# A minibinder for a DUF2849 protein, substitution by substitution

Our target is a DUF2849 domain-containing protein from Acetobacteraceae, and the sequence we use may be just one domain of it.

Target sequence: MKRAIRIGAGEALVLTANRLLDGHIVWRDASGAWQRSIAHAAILAPENYESALENAIQSAQKDGVVGIYEVVVRPAKVAEPVSVRERIRAFGPTVHPQFATELDA

The site has two sides. On one are the strand residues N18, G23, H24 and I25. On the other, a helix presents V84, R85, E86, I88 and R89, followed by a stretch running from G92 to P97.

Our binder has 88 residues and faces this site mainly with its third and fourth helices.

Starting binder: SEEERKELIKKMMEFVNKALDLYKKGEISEEVAVTLLDKVADEGYGIMWQETIYMIKEIALAVKSGDKEYIEELRIELDEIVEEYLNQ

The predicted pose of the binder on its target:
């Protein structure tokens, strides 16, 4: 079920897209501009993010972006995507030298 | 042209999938598979969306770590990203 987005307690959303001309990953800030770093992304509340999403979609052609969608994050100084896929999108390829529990062992 | 770019990306993804299939069968080594994936990612710059390049690189890291379940999870995500691009 791709339509239902699961938003946990304390989680929020940011909007992302790709620039049409060069395919770079971008994140929508509070002014409606598209920034290359998730650090500048506007943090949207789960209960009212849809208007921002609609506005972004309506502006997409003018902004030169495609594939606009919401990403679930934990709010922080830099928003932290909750899924591995979206963390890769935000921060690039993961080098997990810890491999989580393996290093704890 | 955009059509030529899409066709090139399709061929590059066929190559990635073939390399991963051969690795899964034990017909090429981990080192060879990682080398091939890294080359496709590097050649993808300026052609592919940034997240496609990132995902191929993450798959290469998963191959290095031997995490077969993660490799297959990432292959599904890669296919979705590429399909999204091709249907633009």
């Amino acid at each position: 079920m791709k339509r239902a987005i699961r938003i946990g307690a304390g989680e929020a959303l940011v909007l992302t897209a790709n620039r049409l001309l060069d395919g770079h990953i971008v994140w929508r800030d509070a002014s409606g501009a598209w920034q290359r770093s998730i650090a500048h992304a506007a943090i949207l509340a789960p209960e009212n993010y849809e208007s921002a999403l609609e506005n972004a979609i309506q502006s997409a052609q003018k902004d030169g972006v495609v594939g606009i969608y919401e990403v679930v994050v934990r709010p922080a100084k830099v928003a932290e995507p909750v899924s591995v896929r979206e963390r890769i999108r935000a921060f690039g390829p993961t080098v997990h030298p810890q491999f989580a529990t393996e290093l704890d062992a | 042209s955009e059509e030529e770019r899409k066709e090139l990306i399709k061929k590059m993804m066929e190559f990635v999938n073939k390399a991963l299939d051969l690795y899964k069968k034990g017909e090429i080594s981990e080192e060879v598979a990682v080398t091939l994936l890294d080359k496709v990612a590097d050649e993808g710059y300026g052609i592919m969306w940034q997240e496609t390049i990132y995902m191929i690189k993450e798959i290469a890291l998963a191959v290095k770590s031997g995490d077969k379940e993660y490799i297959e999870e990432l292959r599904i995500e890669l296919d979705e990203i590429v399909e999204e691009y091709l249907n633009q």

All the structures and binding outcomes here are computational predictions, not experimental measurements. A script picks the substitutions, always in the binder, and we compare each variant with the current lead, the best design up to that point.

## E80R

We begin in helix 4, where E80 forms a salt bridge with the target's R85. We reverse its charge, and the variant ranks about level with the starting design. The arginine finds no lasting partner on the target, which suggests this bridge is dispensable. We keep E80.

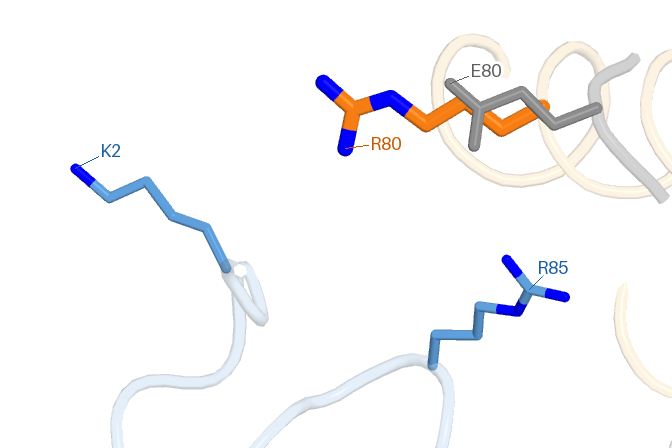
E80R near the target's K2 and R85, with the old side chain in gray, the new one in orange and target residues in blue. These views use one predicted model apiece and draw its polar contacts as dashes; the description keeps to bonds found in a majority of the models.

## E51K

Now a charge reversal in helix 3. E51 hydrogen-bonds to the target's N18, rests against I25 and pairs with R89. With lysine here, computed binding goes down. The model cannot place this binder reliably, plausibly because attraction to R89 has become repulsion. E51 stays.

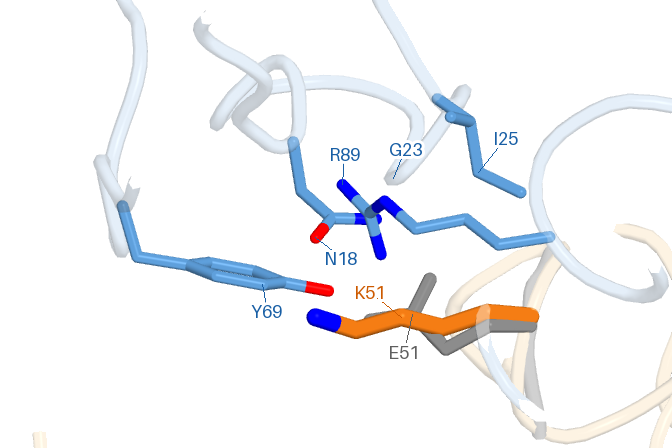
E51K laid onto the earlier design's pose, with the target's N18, I25 and R89.

## Y54I

Y54, also in helix 3, spans both sides of the site, touching the target's I25, I88, G92 and P93. Putting isoleucine there is expected to hurt. The placement becomes uncertain, so we can only infer why: isoleucine is hydrophobic, but probably too short to cover what the ring covers. We keep tyrosine.

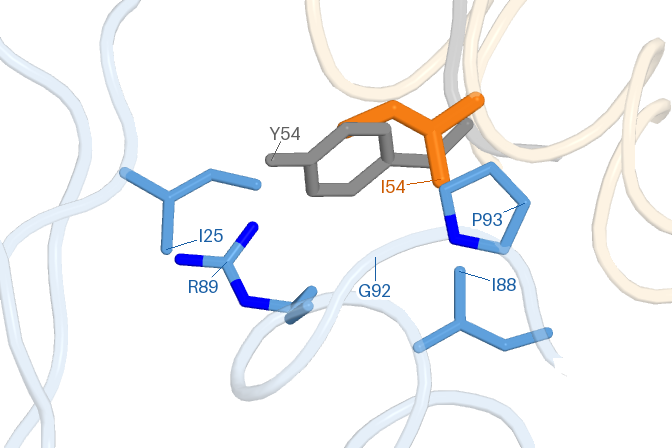
Y54I among the target's I25, I88, G92 and P93.

## Q50T+I81Q

Q50 makes a backbone-to-backbone hydrogen bond with the target's G23, lies against H24 and I25, and hydrogen-bonds to the I25 backbone. I81, in helix 4, leans on the target's R85. Changing both gives a variant that is inferior by the score, with no dependable docking. Threonine may not reach the strand as glutamine does, but we cannot separate the two effects. Neither is kept.

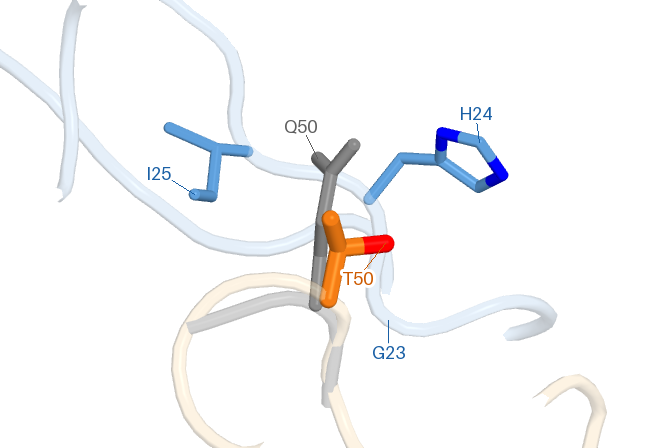
Q50T laid onto the earlier design's pose, beside the target's G23, H24 and I25.

## Y54P

Back to Y54 and its contacts with the target's I25, I88, G92 and P93, this time with proline. The variant ranks lower, and its position on the target is unresolved. Like isoleucine, proline lacks the broad aromatic face, and it may also distort helix 3. The current lead stands.

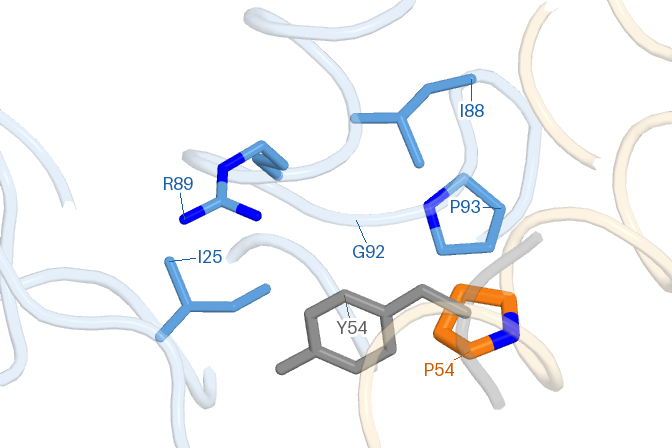
Y54P with the target's I25, I88, G92 and P93.

## L74V

L74, in helix 4, only grazes the target's I88. We shorten it to valine, and computed binding hardly moves. Even that light touch disappears, so it probably contributes little. We stay with leucine.

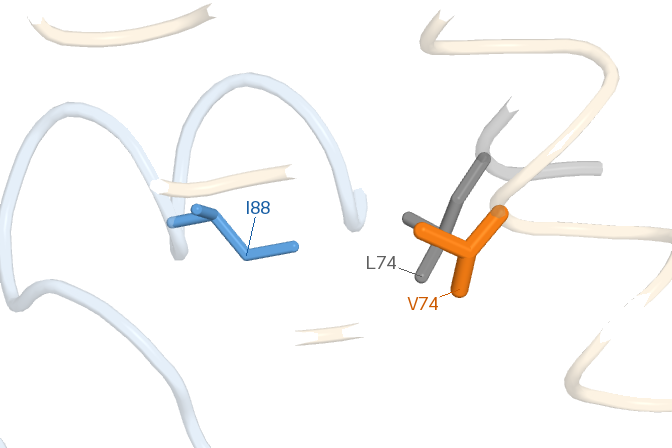
L74V near the target's I88.

## E58Q

In helix 3, E58 lies against the target's I88 and T94 and hydrogen-bonds to the T94 backbone. Glutamine keeps the shape and removes the charge. Computed binding falls, and no trustworthy arrangement emerges. Perhaps a neutral amide, a weaker acceptor than a carboxylate, holds that backbone less well. E58 remains.

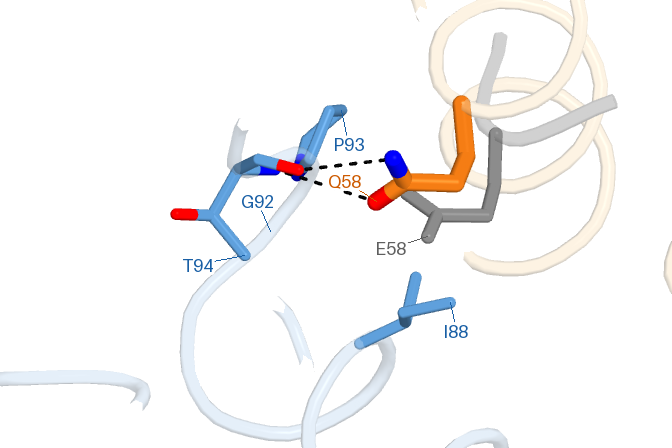
E58Q beside the target's I88, P93 and T94.

## I81S

Here we take I81 alone, which leans on the target's R85, and replace it with a small, polar serine. The score is essentially unchanged. Serine just brushes R85, and the binder's E77 loses its own contact there. This tolerance hints that Q50T caused the earlier double variant's drop, although glutamine at 81 is untested alone. We keep I81.

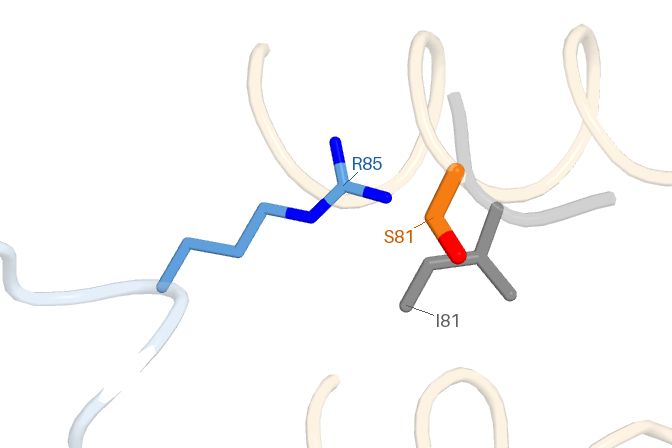
I81S next to the target's R85.

## E58R

Again we take E58, with its hold on the target's I88 and T94, and now we make it arginine. This is expected to hurt, and the model settles on no convincing placement. Arginine is bulky and cannot accept a hydrogen bond through its side chain, so it probably takes up room without replacing glutamate's grip. We drop it.

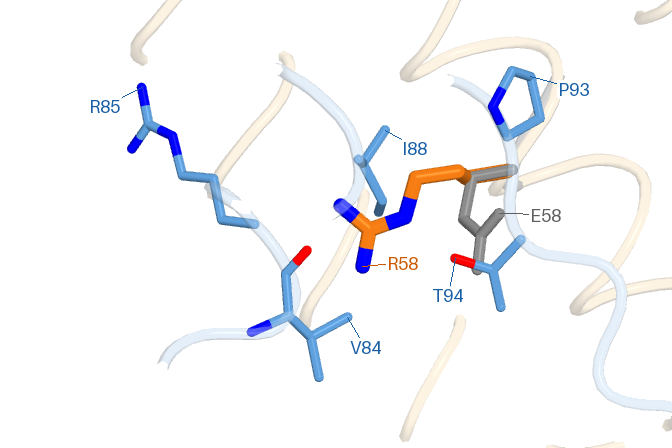
E58R laid onto the earlier design's pose, near the target's I88, P93 and T94.

## W49Q

W49 sits in the loop before helix 3, against the target's N18 and G23. With glutamine in its place, the variant ranks higher. Yet Q49 only skims N18, so added contact is not the explanation. A flexible polar side chain may suit this polar edge better than a large ring. W49Q becomes the current lead.

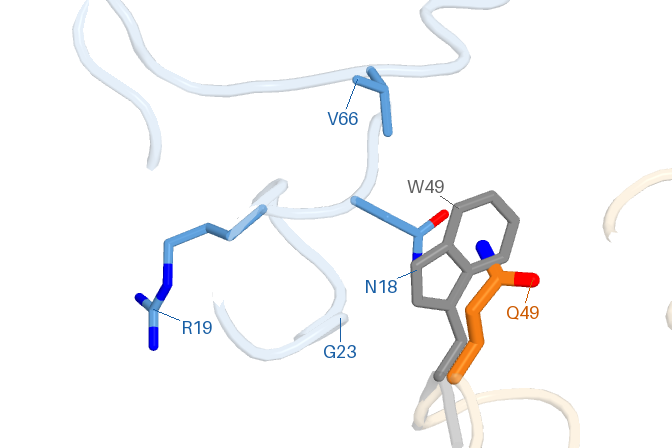
W49Q near the target's N18, R19 and G23.

## E51I

In this lead, E51 still hydrogen-bonds to the target's N18 and forms a salt bridge with R89. We try isoleucine, and computed binding goes down, leaving the docking in doubt. Neither lysine nor isoleucine can pair with an arginine, so the negative charge is likely what matters. We keep glutamate.

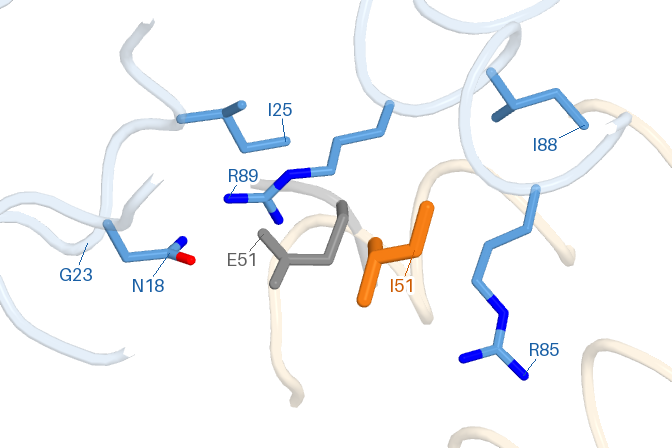
E51I with the target's N18, I25, R85 and R89.

## Y70F

Y70, in helix 4, makes only glancing contact with the target's V84 and I88. Phenylalanine removes just its hydroxyl. The variant is far inferior by the score and cannot be placed with any certainty. Such faint contacts do not explain so large a loss, though the hydroxyl might support the binder's own structure. Y70 stays.

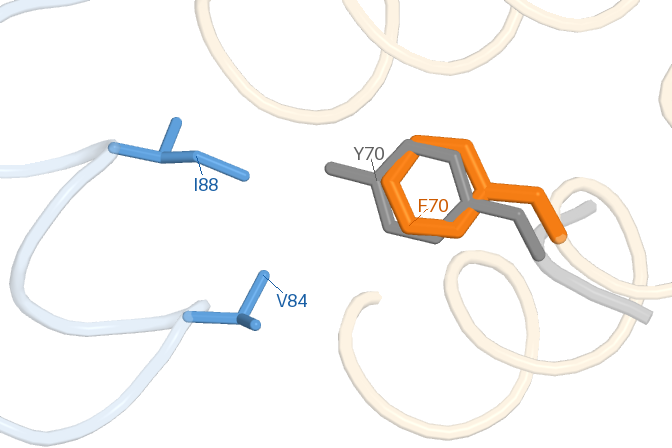
Y70F near the target's V84 and I88.

## E58I

E58 now hydrogen-bonds to the target's T94 as well as to that residue's backbone, and still touches I88. With isoleucine here, computed binding drops sharply, and the model offers no reliable complex. A branched hydrocarbon probably crowds this spot while leaving the polar groups of T94 unpartnered. The current lead is unchanged.

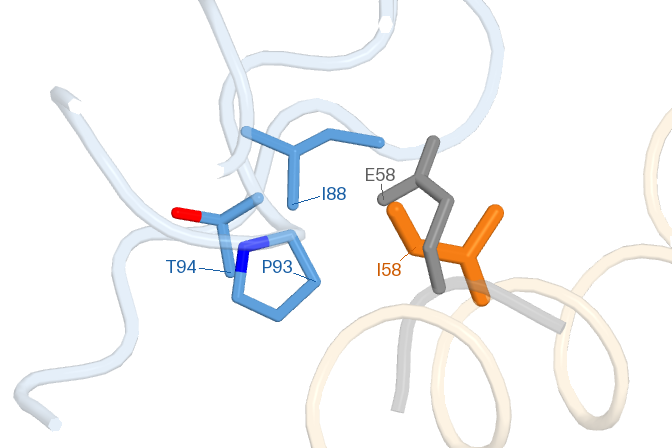
E58I beside the target's I88, P93 and T94.

## E2M

Over in helix 1, E2 has no persistent contact with the target. Methionine here is expected to help. It makes no such contact either, although elsewhere the binder's E80 regains its salt bridge with the target's R85. The contacts give no direct explanation, and any effect is presumably indirect. We carry E2M forward with W49Q.

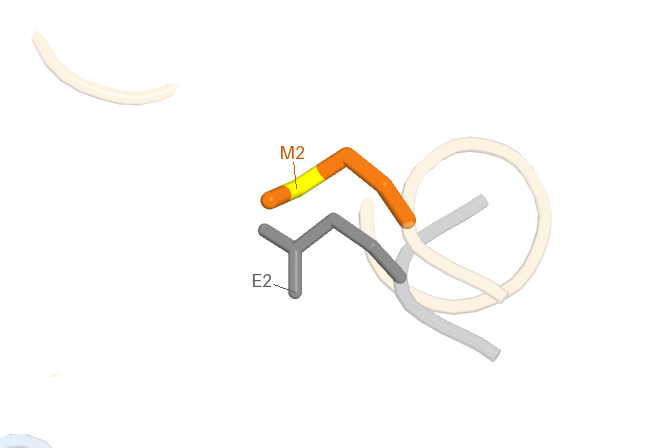
E2M, with no target residue close enough to be drawn.

## E77I

E77, in helix 4, sits at the fringe of the target's R85, scarcely touching it. We substitute isoleucine, and the variant ranks far higher. I77 nestles against the target's V84 and R85, probably a good match because an arginine has a hydrocarbon stem beneath its charged tip.

The neighbors adjust too. The binder's Q49 settles against N18, while E51 gains contact with I25 and a salt bridge to R85. E51 gives up its hydrogen bond to N18, and E80 its bridge to R85. E77I joins the current lead.

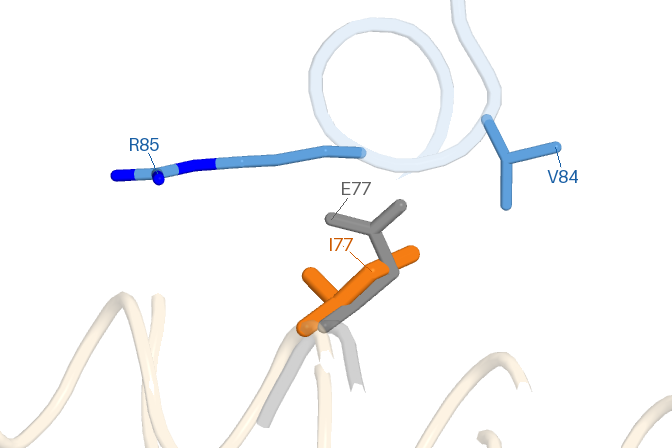
E77I with the target's V84 and R85.

## E27K+E58A

E27 lies in a binder loop and has no regular partner on the target, while E58 touches the target's I88 and hydrogen-bonds to T94. Changing them together gives a variant that is superior by the score. K27 stays clear of the target, and A58 rests on P93. The binder's L61 now meets T94 and V95, and Y70 meets H96.

Unlike glutamine, arginine or isoleucine, alanine may be small enough to let this stretch of the target draw closer, offsetting the lost hydrogen bonds. But neither substitution is tested alone, so the credit belongs to the pair. Both go forward.

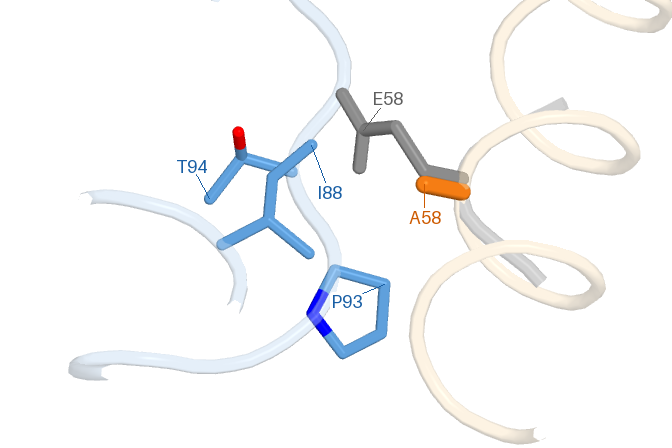
E58A beside the target's I88, P93 and T94.

## Q88L

The binder's C-terminal residue, Q88, lightly touches the target's V66. With leucine there, the ranking is much the same. L88 does lie against V66, and Q49 gains a hydrogen bond to the target's N18 and contact with G23. Perhaps a mobile chain end gains little from being held. We keep Q88.

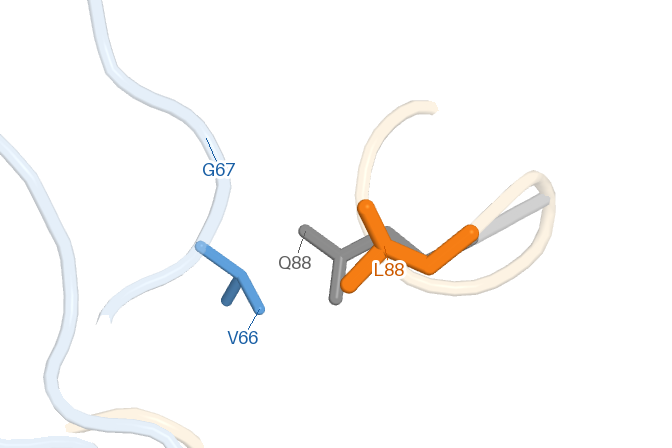
Q88L near the target's V66 and G67.

## L61G+E84Y

L61, in helix 3, covers the target's P93, T94 and V95, and the binder's E84, in helix 4, forms a salt bridge with R85. Replacing both sends computed binding far down. G61 loses hold of the target, Y84 touches the target's M1, and the binder shifts, separating Q49 from N18 and E51 from the like-charged E86. Lost hydrophobic cover, a glycine-loosened helix or the broken bridge could each be responsible. We keep neither substitution.

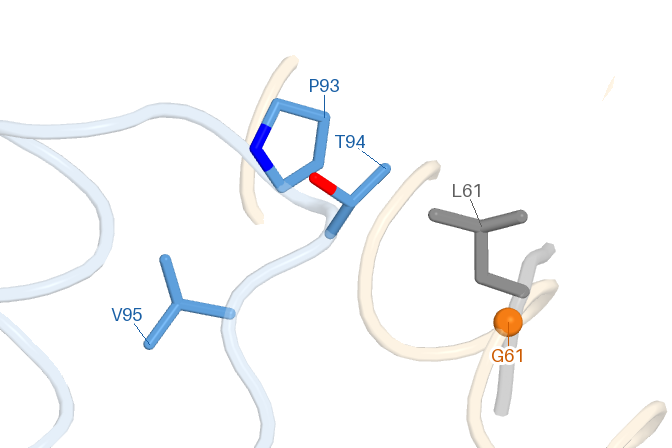
L61G with the target's P93, T94 and V95.

## E7K

E7, in helix 1, makes no sustained contact with the target. Reversing its charge leaves computed binding about where it was. Lysine makes no sustained contact either, as we might expect away from the interface. The current lead stands.

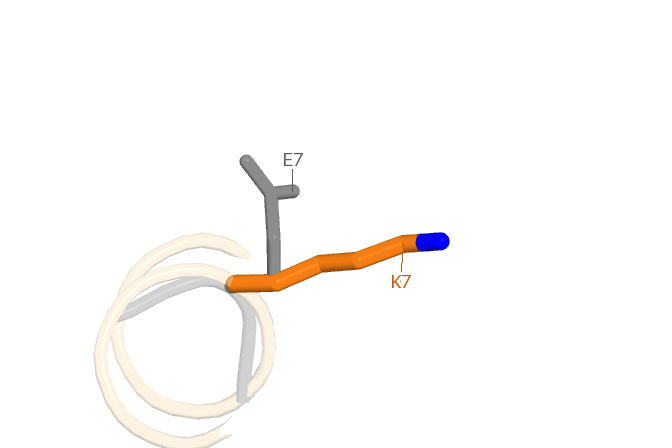
E7K, with no target residue near enough to be drawn.

## The resulting design

The best design overall is E2M+E27K+W49Q+E58A+E77I. It ranks far higher than the starting binder, and the model is confident about its interface.

Final binder: SMEERKELIKKMMEFVNKALDLYKKGKISEEVAVTLLDKVADEGYGIMQQETIYMIKAIALAVKSGDKEYIEELRIILDEIVEEYLNQ

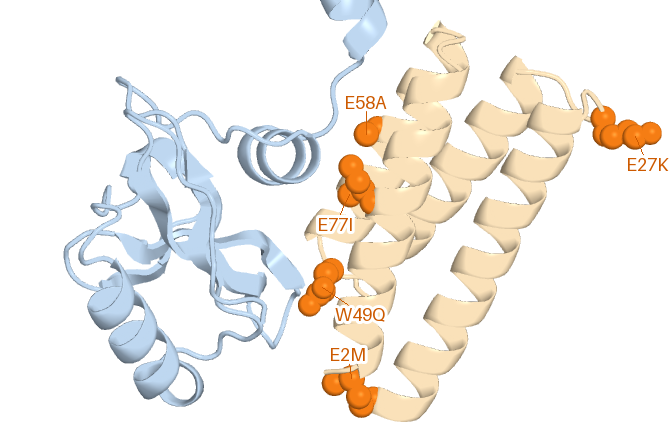
The whole final complex, with the target in pale blue, the binder in pale orange and side chains that differ from the start as orange spheres.

## What this target wants

So what do the predictions favor? At the center, they favor a broad aromatic at binder position 54, spanning the target's I25, I88, G92 and P93, with M55 and K57 alongside. They favor an acid at 51, facing R85 and R89, even with the target's E86 nearby. Along the strand, Q50 supplies backbone hydrogen bonds, and glutamine is preferred to tryptophan at 49.

Against the target's V84 and the stem of R85, they favor a hydrophobic side chain at 77, where isoleucine brings the largest predicted gain. Near P93 to H96, the favored arrangement has a small alanine at 58, leucine at 61 and tyrosine at 70, remembering that alanine is tested only together with E27K. The binder's E84 adds a salt bridge to R85, while positions 74, 80 and 81 appear more forgiving.

The predictions argue against lysine or isoleucine at 51, isoleucine or proline at 54, glutamine, arginine or isoleucine at 58, and removing the hydroxyl at 70. They also disfavor the pairs Q50T+I81Q and L61G+E84Y. Whether any of these designs really binds is a question for experiment.